# Designing a minibinder against an antibiotic biosynthesis monooxygenase: a walk across the interface

The target was an antibiotic biosynthesis monooxygenase from the Terrabacteria group.

Target sequence: MALGRPARATHDGSRRTDTIADKGRNTVYHIAVSFDVPADRRDEFIAAALEDGRNSAADEPGTLRFELIADADNPNRFYLNEAYADEAAFDVHAKGPHFARFFEIIESFAEGPTWLVKGTRIEDPRA

Starting minibinder sequence: NPPTPAEQEENTELIMELFAAVAAGDEARIEELVRRYEVTRRMYRRLQENPGMLQYILDIYGKN

Co-folded model of the target and the binder:
Amino acid sequence: MALGRPARATHDGSRRTDTIADKGRNTVYHIAVSFDVPADRRDEFIAAALEDGRNSAADEPGTLRFELIADADNPNRFYLNEAYADEAAFDVHAKGPHFARFFEIIESFAEGPTWLVKGTRIEDPRA
Amino acid sequence: NPPTPAEQEENTELIMELFAAVAAGDEARIEELVRRYEVTRRMYRRLQENPGMLQYILDIYGKN
Repeated sequence: MALGRPARATHDGSRRTDTIADKGRNTVYHIAVSFDVPADRRDEFIAAALEDGRNSAADEPGTLRFELIADADNPNRFYLNEAYADEAAFDVHAKGPHFARFFEIIESFAEGPTWLVKGTRIEDPRA
Repeated sequence: NPPTPAEQEENTELIMELFAAVAAGDEARIEELVRRYEVTRRMYRRLQENPGMLQYILDIYGKN
């Protein structure tokens, strides 16, 4: 169940300043990592990752998407799929309390993270 | 007995300090943190045992 979260508003009224011509402000930074967890600690990992995503979305304006994905074949493999307004926004998340809290919880049992993706989303100018 | 919200917040702050100290190579600060606090001692040992986790922390914290 998705929690009702109020939309973040900009008071300058300009929500469309992100045209293609404004290159530095539309370079969404994308992160994906994998973890392997013991079967008997899967619920703990899931709860910790979802908490990180919820709190980061609520507290960090530049955290745009934070998704937990279970691997289709390996029930002990999970992915975090994340998007940030830019690389600096990822730095804010990574140096923040929700990131630290997540690792505090999972350090005793999870293997990883393993980098899968880090990069800048390529926008389709013809869309 | 699970930690209170205040104790959780303190542990979180200590982990943030540990990650920063590890990324900076600040051995004296690392030693102080792991000597005084169980949460940082456990995390530091885990970073030493998990090269992937250590490298991930170094990659993102060391960009300053």

Structures and binding outcomes alike were computed by models; nothing here was measured in a laboratory.

## Binder helix 1 facing P97 and R101

The first variant carried T12→E/Y61→M, one edit in the binder's first helix and one in its fourth. It was predicted to bind more tightly than the starting design, and it became the incumbent. T12 had rested against the target's P97; E12 kept that contact and also reached the target's R101. At the other site, Y61 had made a side-chain H-bond to the backbone of A94 and packed against K95. M61 gave up the H-bond but touched both residues. An acidic side chain beside a basic one is a plausible reason for the gain, although the two edits were never separated.

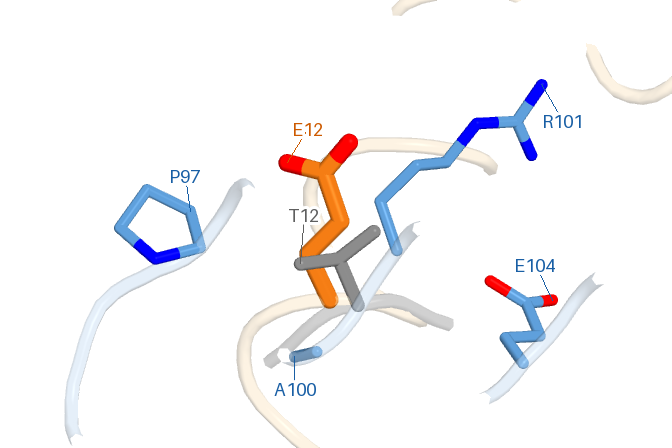
Close-up of T12→E, with the old side chain in gray, the new one in orange, and target residues P97, A100, R101 and E104 in blue. Dashes in these pictures mark polar contacts in a single prediction; a bond that most other predictions lack is treated as absent in the text.

Next came E12→K/R46→K/Y56→F, which kept the incumbent's M61. This variant was predicted to bind more weakly, so the incumbent stayed. K12 still touched P97 and R101, but it put a positive charge beside a positive charge, which may have contributed to the loss. Binder residue Q8 also lost its H-bond to R101. The other two edits looked quiet: K46 kept R46's contacts with E107, A110 and E111, and F56 kept all of Y56's packing, against V33, F99, F103, P113 and W115.

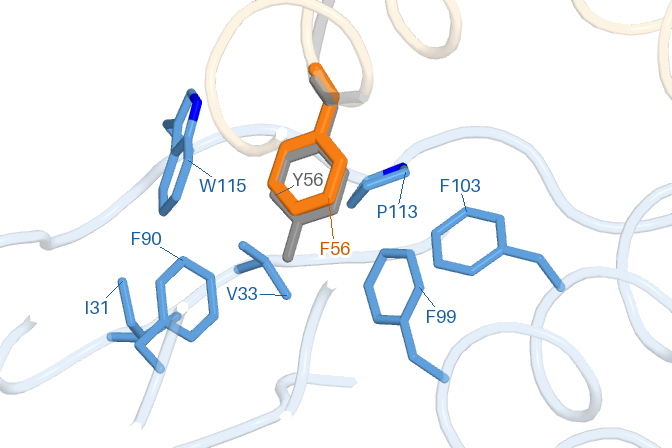
Close-up of Y56→F, with target residues I31, V33, F90, F99, F103, P113 and W115.

## Binder helix 3 and the start of helix 4

V39→A/G52→D trimmed one side chain in helix 3 and added an acid near the start of helix 4. Predicted binding was weaker again, and the incumbent was kept. V39 had packed against the target's E104, while the smaller A39 only grazed it. D52, like G52 before it, made just a marginal contact with P113. Binder residue M53 picked up packing on E107, which evidently did not compensate. The smaller side chain at 39 may explain part of the drop, but the contacts say little about what D52 did.

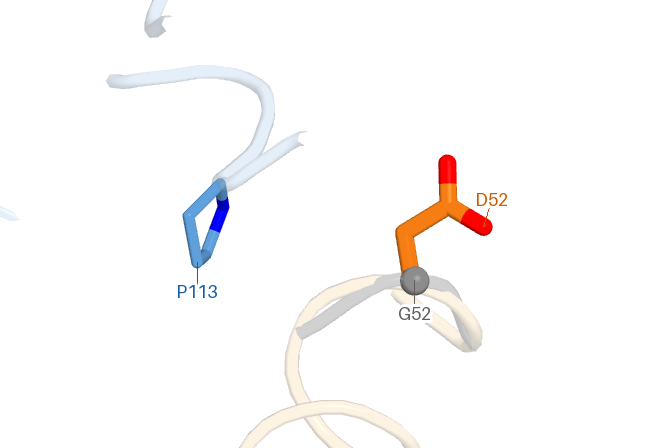
Close-up of G52→D, with target residue P113.

The following variant, R46→L/M53→F/I57→Y, was predicted to bind much more weakly than the incumbent, which remained in place. The whole binder shifted in the model. R46 had made side-chain H-bonds to the backbone of E107 and A110 and a salt bridge with E111; L46 had none of these and packed on F103 instead. F53 held F103 and P113 and added F99. Y57 left F99 for A94, where it packed and made a side-chain H-bond to the backbone. Elsewhere, E12 formed a salt bridge with R101 but lost P97, and F19 lost F103. An uncharged residue at 46 cannot replace arginine's charge pairing, a likely part of the problem, though three edits and a moved binder prevent any clean assignment.

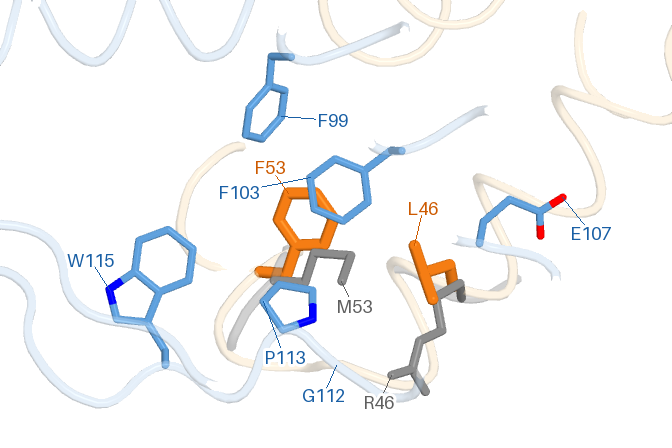
Close-up of M53→F and R46→L, with the old binder laid onto the new pose and target residues F99, F103, E107, G112, P113 and W115.

## The aromatic pocket around Y56

Q8→W/Y56→I was tried next, and its predicted binding was far weaker. The incumbent stood. Before the edits, Q8 had bonded to and packed on R101, while Y56 sat among V33, F99, F103, P113 and W115. Afterwards the model could not place the binder with confidence, so there were no new contacts worth reading. Isoleucine is greasy but has no aromatic ring, which may matter in a pocket lined with F99, F103 and W115. The change at Q8 could equally have been involved.

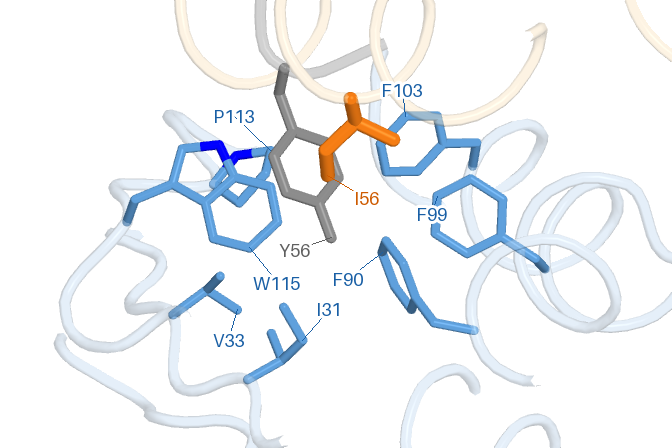
Close-up of Y56→I, with target residues I31, V33, F90, F99, F103, P113 and W115.

## Binder helix 4 and the chain end

G52→S/M61→Y/N64→Q returned to the fourth helix and the tail. This variant was predicted to bind more tightly, and it replaced the incumbent, so all three edits were carried forward. S52 packed on G112 and made a side-chain H-bond to the backbone of P113, where G52 had offered only a slight touch. Y61 restored the H-bond to the backbone of A94 while still packing on A94 and K95. Q64 just brushed D91 and K95, and the neighboring K63 gained a salt bridge with E87. Q8 lost its H-bond to R101, so the gain came despite that loss. The new polar contacts at 52 and 61 offer a reasonable explanation, with the credit shared.

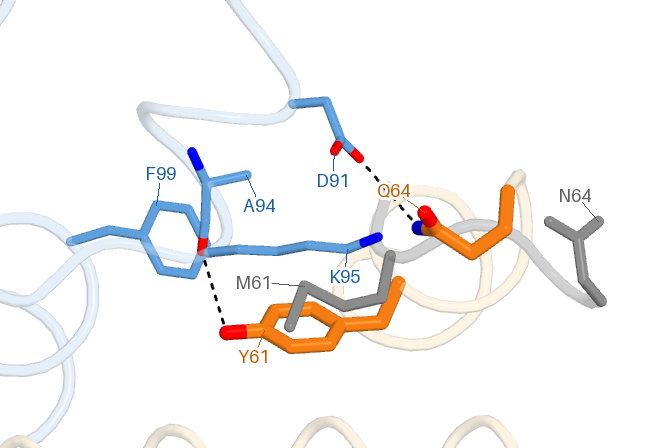
Close-up of M61→Y and N64→Q, with target residues D91, A94, K95 and F99.

## The pocket again, with its neighbors

I15→V/Y56→R, built on that new incumbent, was predicted to bind far more weakly and was set aside. I15 had packed on A100, and Y56 had held its usual five pocket residues. The model gave no dependable placement for either replacement. Arginine brings a positive charge and no aromatic ring into a largely greasy pocket, a plausible source of trouble. The loss of one methylene group at 15 looks milder, but it was not tested alone.

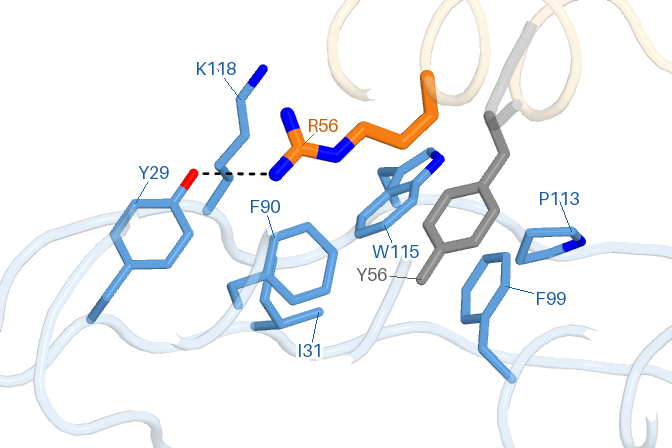
Close-up of Y56→R, with target residues Y29, I31, F90, F99, P113, W115 and K118.

Q8→P/M43→Q/R46→Y spread its edits over helices 1 and 3. Predicted binding fell by a large margin, leaving the incumbent unchanged. Q8 had packed on R101, M43 on F103 and E107, and R46 had kept its H-bonds and its salt bridge with E111. Once again the predicted binding position was too uncertain to interpret. Tyrosine lacks the positive charge that R46 had placed among acidic residues, which may have hurt, but proline in a helix and a polar residue at 43 were also present.

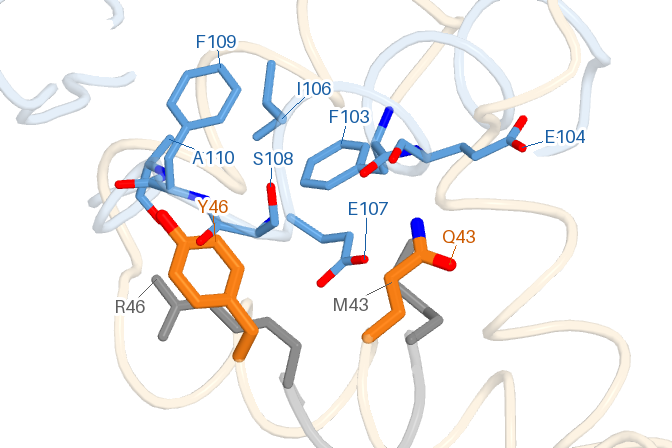
Close-up of R46→Y and M43→Q, with the variant laid onto the earlier design's pose and target residues F103, E104, I106, E107, S108, F109 and A110.

With Y56→K/K63→Y, the pocket and the tail changed together. The result was much weaker predicted binding, and the incumbent was retained. Y56 had filled the aromatic pocket, while K63 had made an H-bond to Y29 and a salt bridge with E87. No trustworthy arrangement emerged for the edited binder. Lysine, like arginine, carries charge without a ring, and Y63 could not preserve the charge pair with E87. Either change could have contributed.

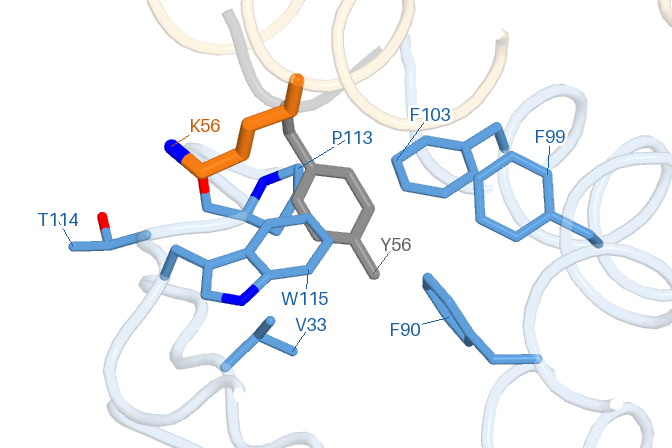
Close-up of Y56→K, with target residues V33, F90, F99, F103, P113, T114 and W115.

M16→R/Y56→F paired an edit in helix 1 with a second look at phenylalanine in the pocket. It was predicted to bind about as tightly as the incumbent, which therefore stayed. M16 had packed on G96 and P97. R16 lost P97, packed on K95 and G96, and made a side-chain H-bond to the backbone of K95. F56 again kept every one of Y56's packing contacts, and N50 gained an H-bond to the backbone of A110. Keeping the aromatic ring probably helped to preserve the pocket.

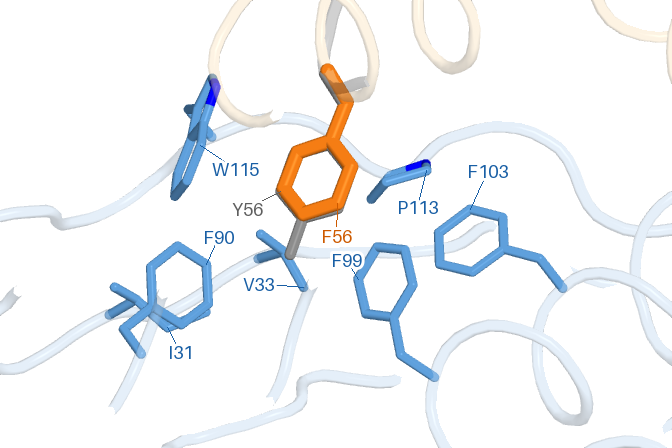
Close-up of Y56→F, with target residues I31, V33, F90, F99, F103, P113 and W115.

## From A100 to W115 and K118

I15→R/D59→E placed a long, charged side chain in helix 1 and lengthened an acid in helix 4. Predicted binding was far weaker, and the incumbent held. R15 exchanged packing on A100 for packing and a salt bridge with E104. E59 kept its salt bridge with K118 and its packing on W115, but lost D59's H-bond to W115. Around them, N11 lost its H-bond to E104, and E12 lost both P97 and R101. The larger, charged R15 may have disturbed this part of helix 1, showing that a new salt bridge need not repay what it displaces.

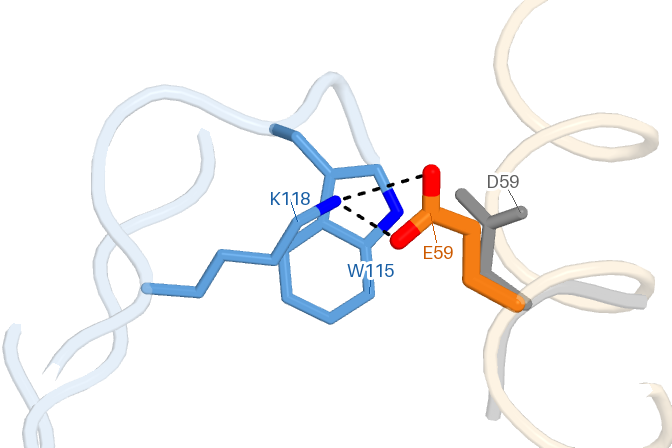
Close-up of D59→E, with target residues W115 and K118.

Q48→K/I60→V followed. This variant was predicted to bind more tightly and became the new incumbent, with both edits carried forward. Neither Q48 nor K48 had a steady contact with the target. I60 had packed on F90, A94, F99 and W115; the smaller V60 kept all but F99. Q8 regained its H-bond to R101. These contacts do not clearly explain the improvement, because the directly edited positions gained none.

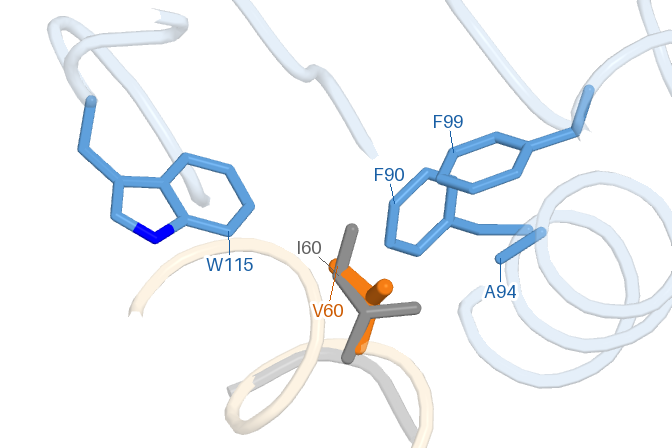
Close-up of I60→V, with target residues F90, A94, F99 and W115.

## Charge along helices 1 and 3

E12→L/R42→Y removed one charge from each helix. It was predicted to bind much more weakly, so the incumbent remained. L12 kept R101, lost P97 and added A100. Y42 packed on E107 and made an H-bond to it, but could not reproduce R42's salt bridge. Q8 lost all contact with R101, and N11 lost its H-bond to E104. M16, M43 and R46 each gained a contact, yet the prediction still fell sharply. Losing two favorable charge pairings is a plausible reason.

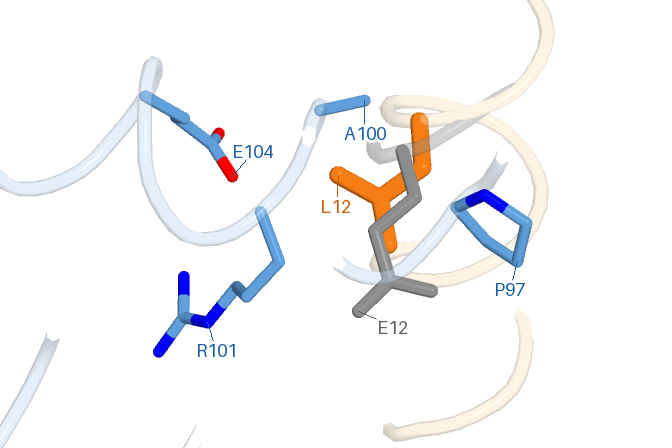
Close-up of E12→L, with target residues P97, A100, R101 and E104.

In E12→S/V60→L, a small polar residue replaced the acid, and a larger greasy residue replaced valine. Predicted binding was weaker, and the incumbent was not displaced. S12 kept P97 but lost R101, while Q8 lost its H-bond to that same arginine. L60 held F90, A94 and W115 and recovered F99, so the added packing there did not rescue the variant. The missing negative charge near R101 may be part of the reason.

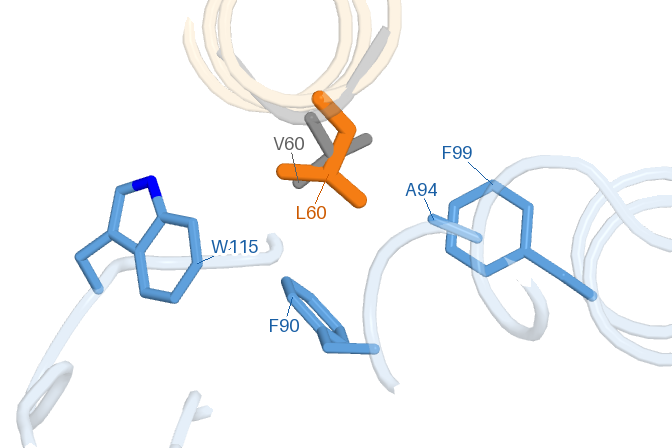
Close-up of V60→L, with target residues F90, A94, F99 and W115.

Q8→D/R42→F was also predicted to bind far more weakly, and it was not carried forward. D8 replaced Q8's H-bond and packing with a salt bridge to R101. F42, by contrast, only skimmed E107, where R42 had formed a salt bridge. Phenylalanine cannot pair with that acid, which may account for some of the loss. How much D8 contributed remains open.

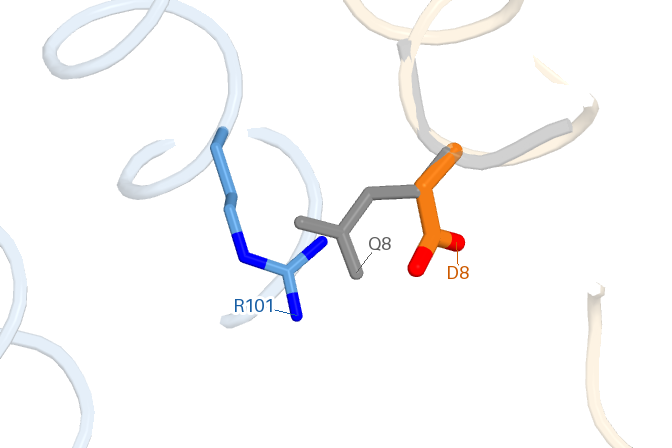
Close-up of Q8→D, with target residue R101.

R46→D/Y56→Q altered helix 3 and the aromatic pocket at once. The predicted loss was large, and the incumbent stayed. D46 still packed on E107, but now as one negative charge close to another, without R46's H-bonds or its salt bridge with E111. Q56 kept F99, P113 and W115 while losing V33 and F103. Q8 and N11 lost their H-bonds, and F19 lost F103. Charge repulsion at 46 and the missing ring at 56 are both reasonable suspects.

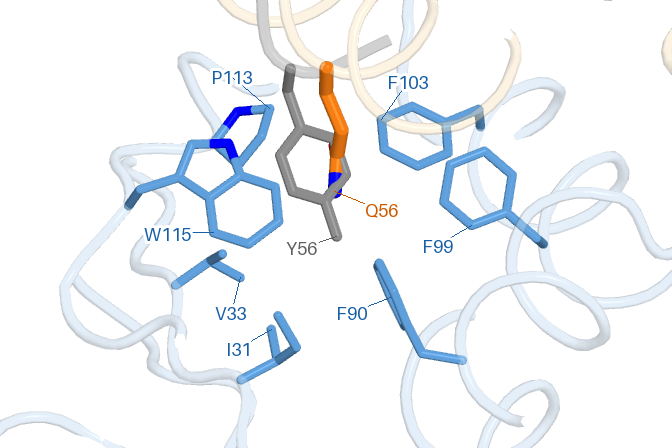
Close-up of Y56→Q, with target residues I31, V33, F90, F99, F103, P113 and W115.

## The A94 and K95 edge

V60→F/Y61→I changed two neighbors in helix 4. It was predicted to bind much more weakly than the incumbent, which was kept. F60 retained F90 and W115, lost A94, and reached Y29, I31 and K118. I61 still packed on A94 and K95 but had no side-chain H-bond to offer A94's backbone. N50 gained an H-bond to the backbone of G112. The bulk of F60 may have fitted poorly, since more contacts did not bring a better prediction.

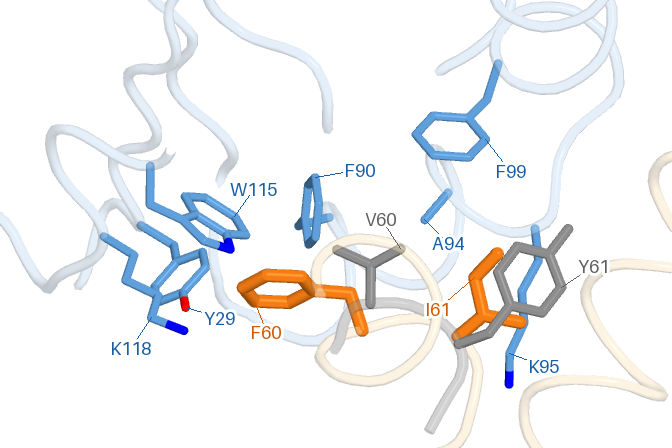
Close-up of V60→F and Y61→I, with target residues Y29, F90, A94, K95, F99, W115 and K118.

E12→I/Y61→K returned to the two positions where the series began. Predicted binding was again far weaker, and the incumbent was unchanged. I12 packed on P97, R101 and E104, more residues than E12 had touched, but without its negative charge. K61 lost A94 and kept only K95, a like-charged neighbor. Q8 lost R101 altogether, and N11 lost its H-bond to E104. Poorer charge matching at both sites is a plausible explanation.

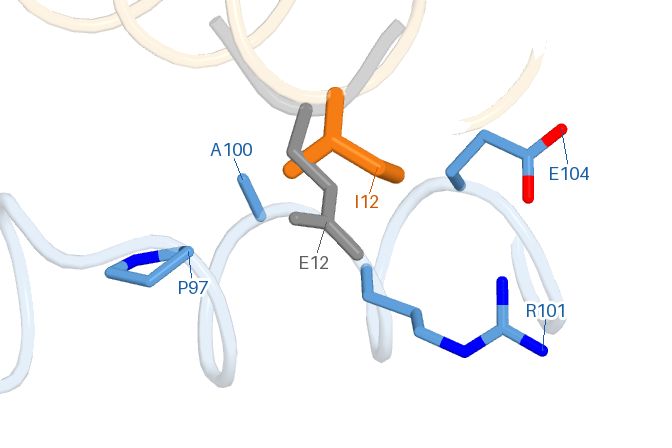
Close-up of E12→I, with target residues P97, A100, R101 and E104.

The overall best was therefore the variant that introduced Q48→K/I60→V, on top of the earlier accepted edits. Relative to the start it carried T12→E/Q48→K/G52→S/I60→V/N64→Q, with Y61 back in its original form. It was predicted to bind far more tightly than the starting design.

Final minibinder sequence: NPPTPAEQEENEELIMELFAAVAAGDEARIEELVRRYEVTRRMYRRLKENPSMLQYILDVYGKQ

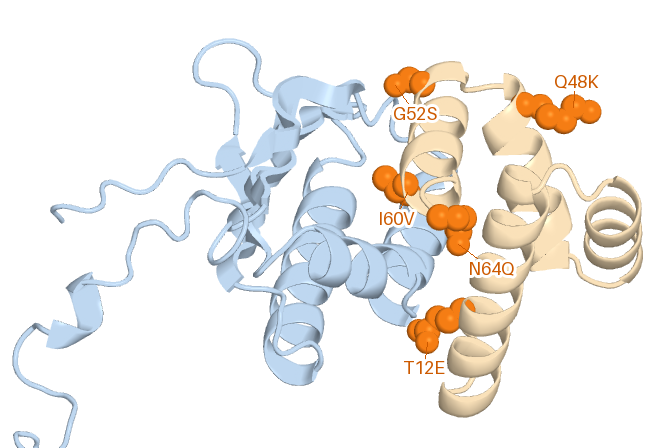
The whole final complex, with the target in pale blue, the binder in pale orange, and the side chains that differ from the start shown as orange spheres.

## What this target wants from a binder

The predictions favor an aromatic residue at binder position 56, among V33, F99, F103, P113 and W115. Phenylalanine kept the packing in both of its variants, one weaker and one about level, while isoleucine, arginine, lysine and glutamine all appeared in variants with large predicted losses.

They also favor charge that matches the target. Glutamate at 12 suited the surface near R101; lysine, serine, leucine and isoleucine there all came with weaker predictions. Arginine at 42 and 46 suited the acidic stretch around E107 and E111. Lysine at 46 kept the contacts, but leucine, tyrosine and aspartate came with large losses, as did tyrosine and phenylalanine at 42.

At 60, a modest greasy side chain looked best: valine over isoleucine, with leucine weaker and phenylalanine much weaker. At 61, tyrosine could bond to A94's backbone; methionine was tolerated in one improved variant, while isoleucine and lysine accompanied large losses. Serine at 52 appeared in a gain, aspartate in a loss. At 15, keeping isoleucine against A100 was the safer choice.

What to avoid, then, is charge in the aromatic pocket, like charges facing each other, and extra bulk at 60 merely to collect contacts. Since every variant combined edits, these remain predicted preferences for whole combinations, not proven effects of single residues.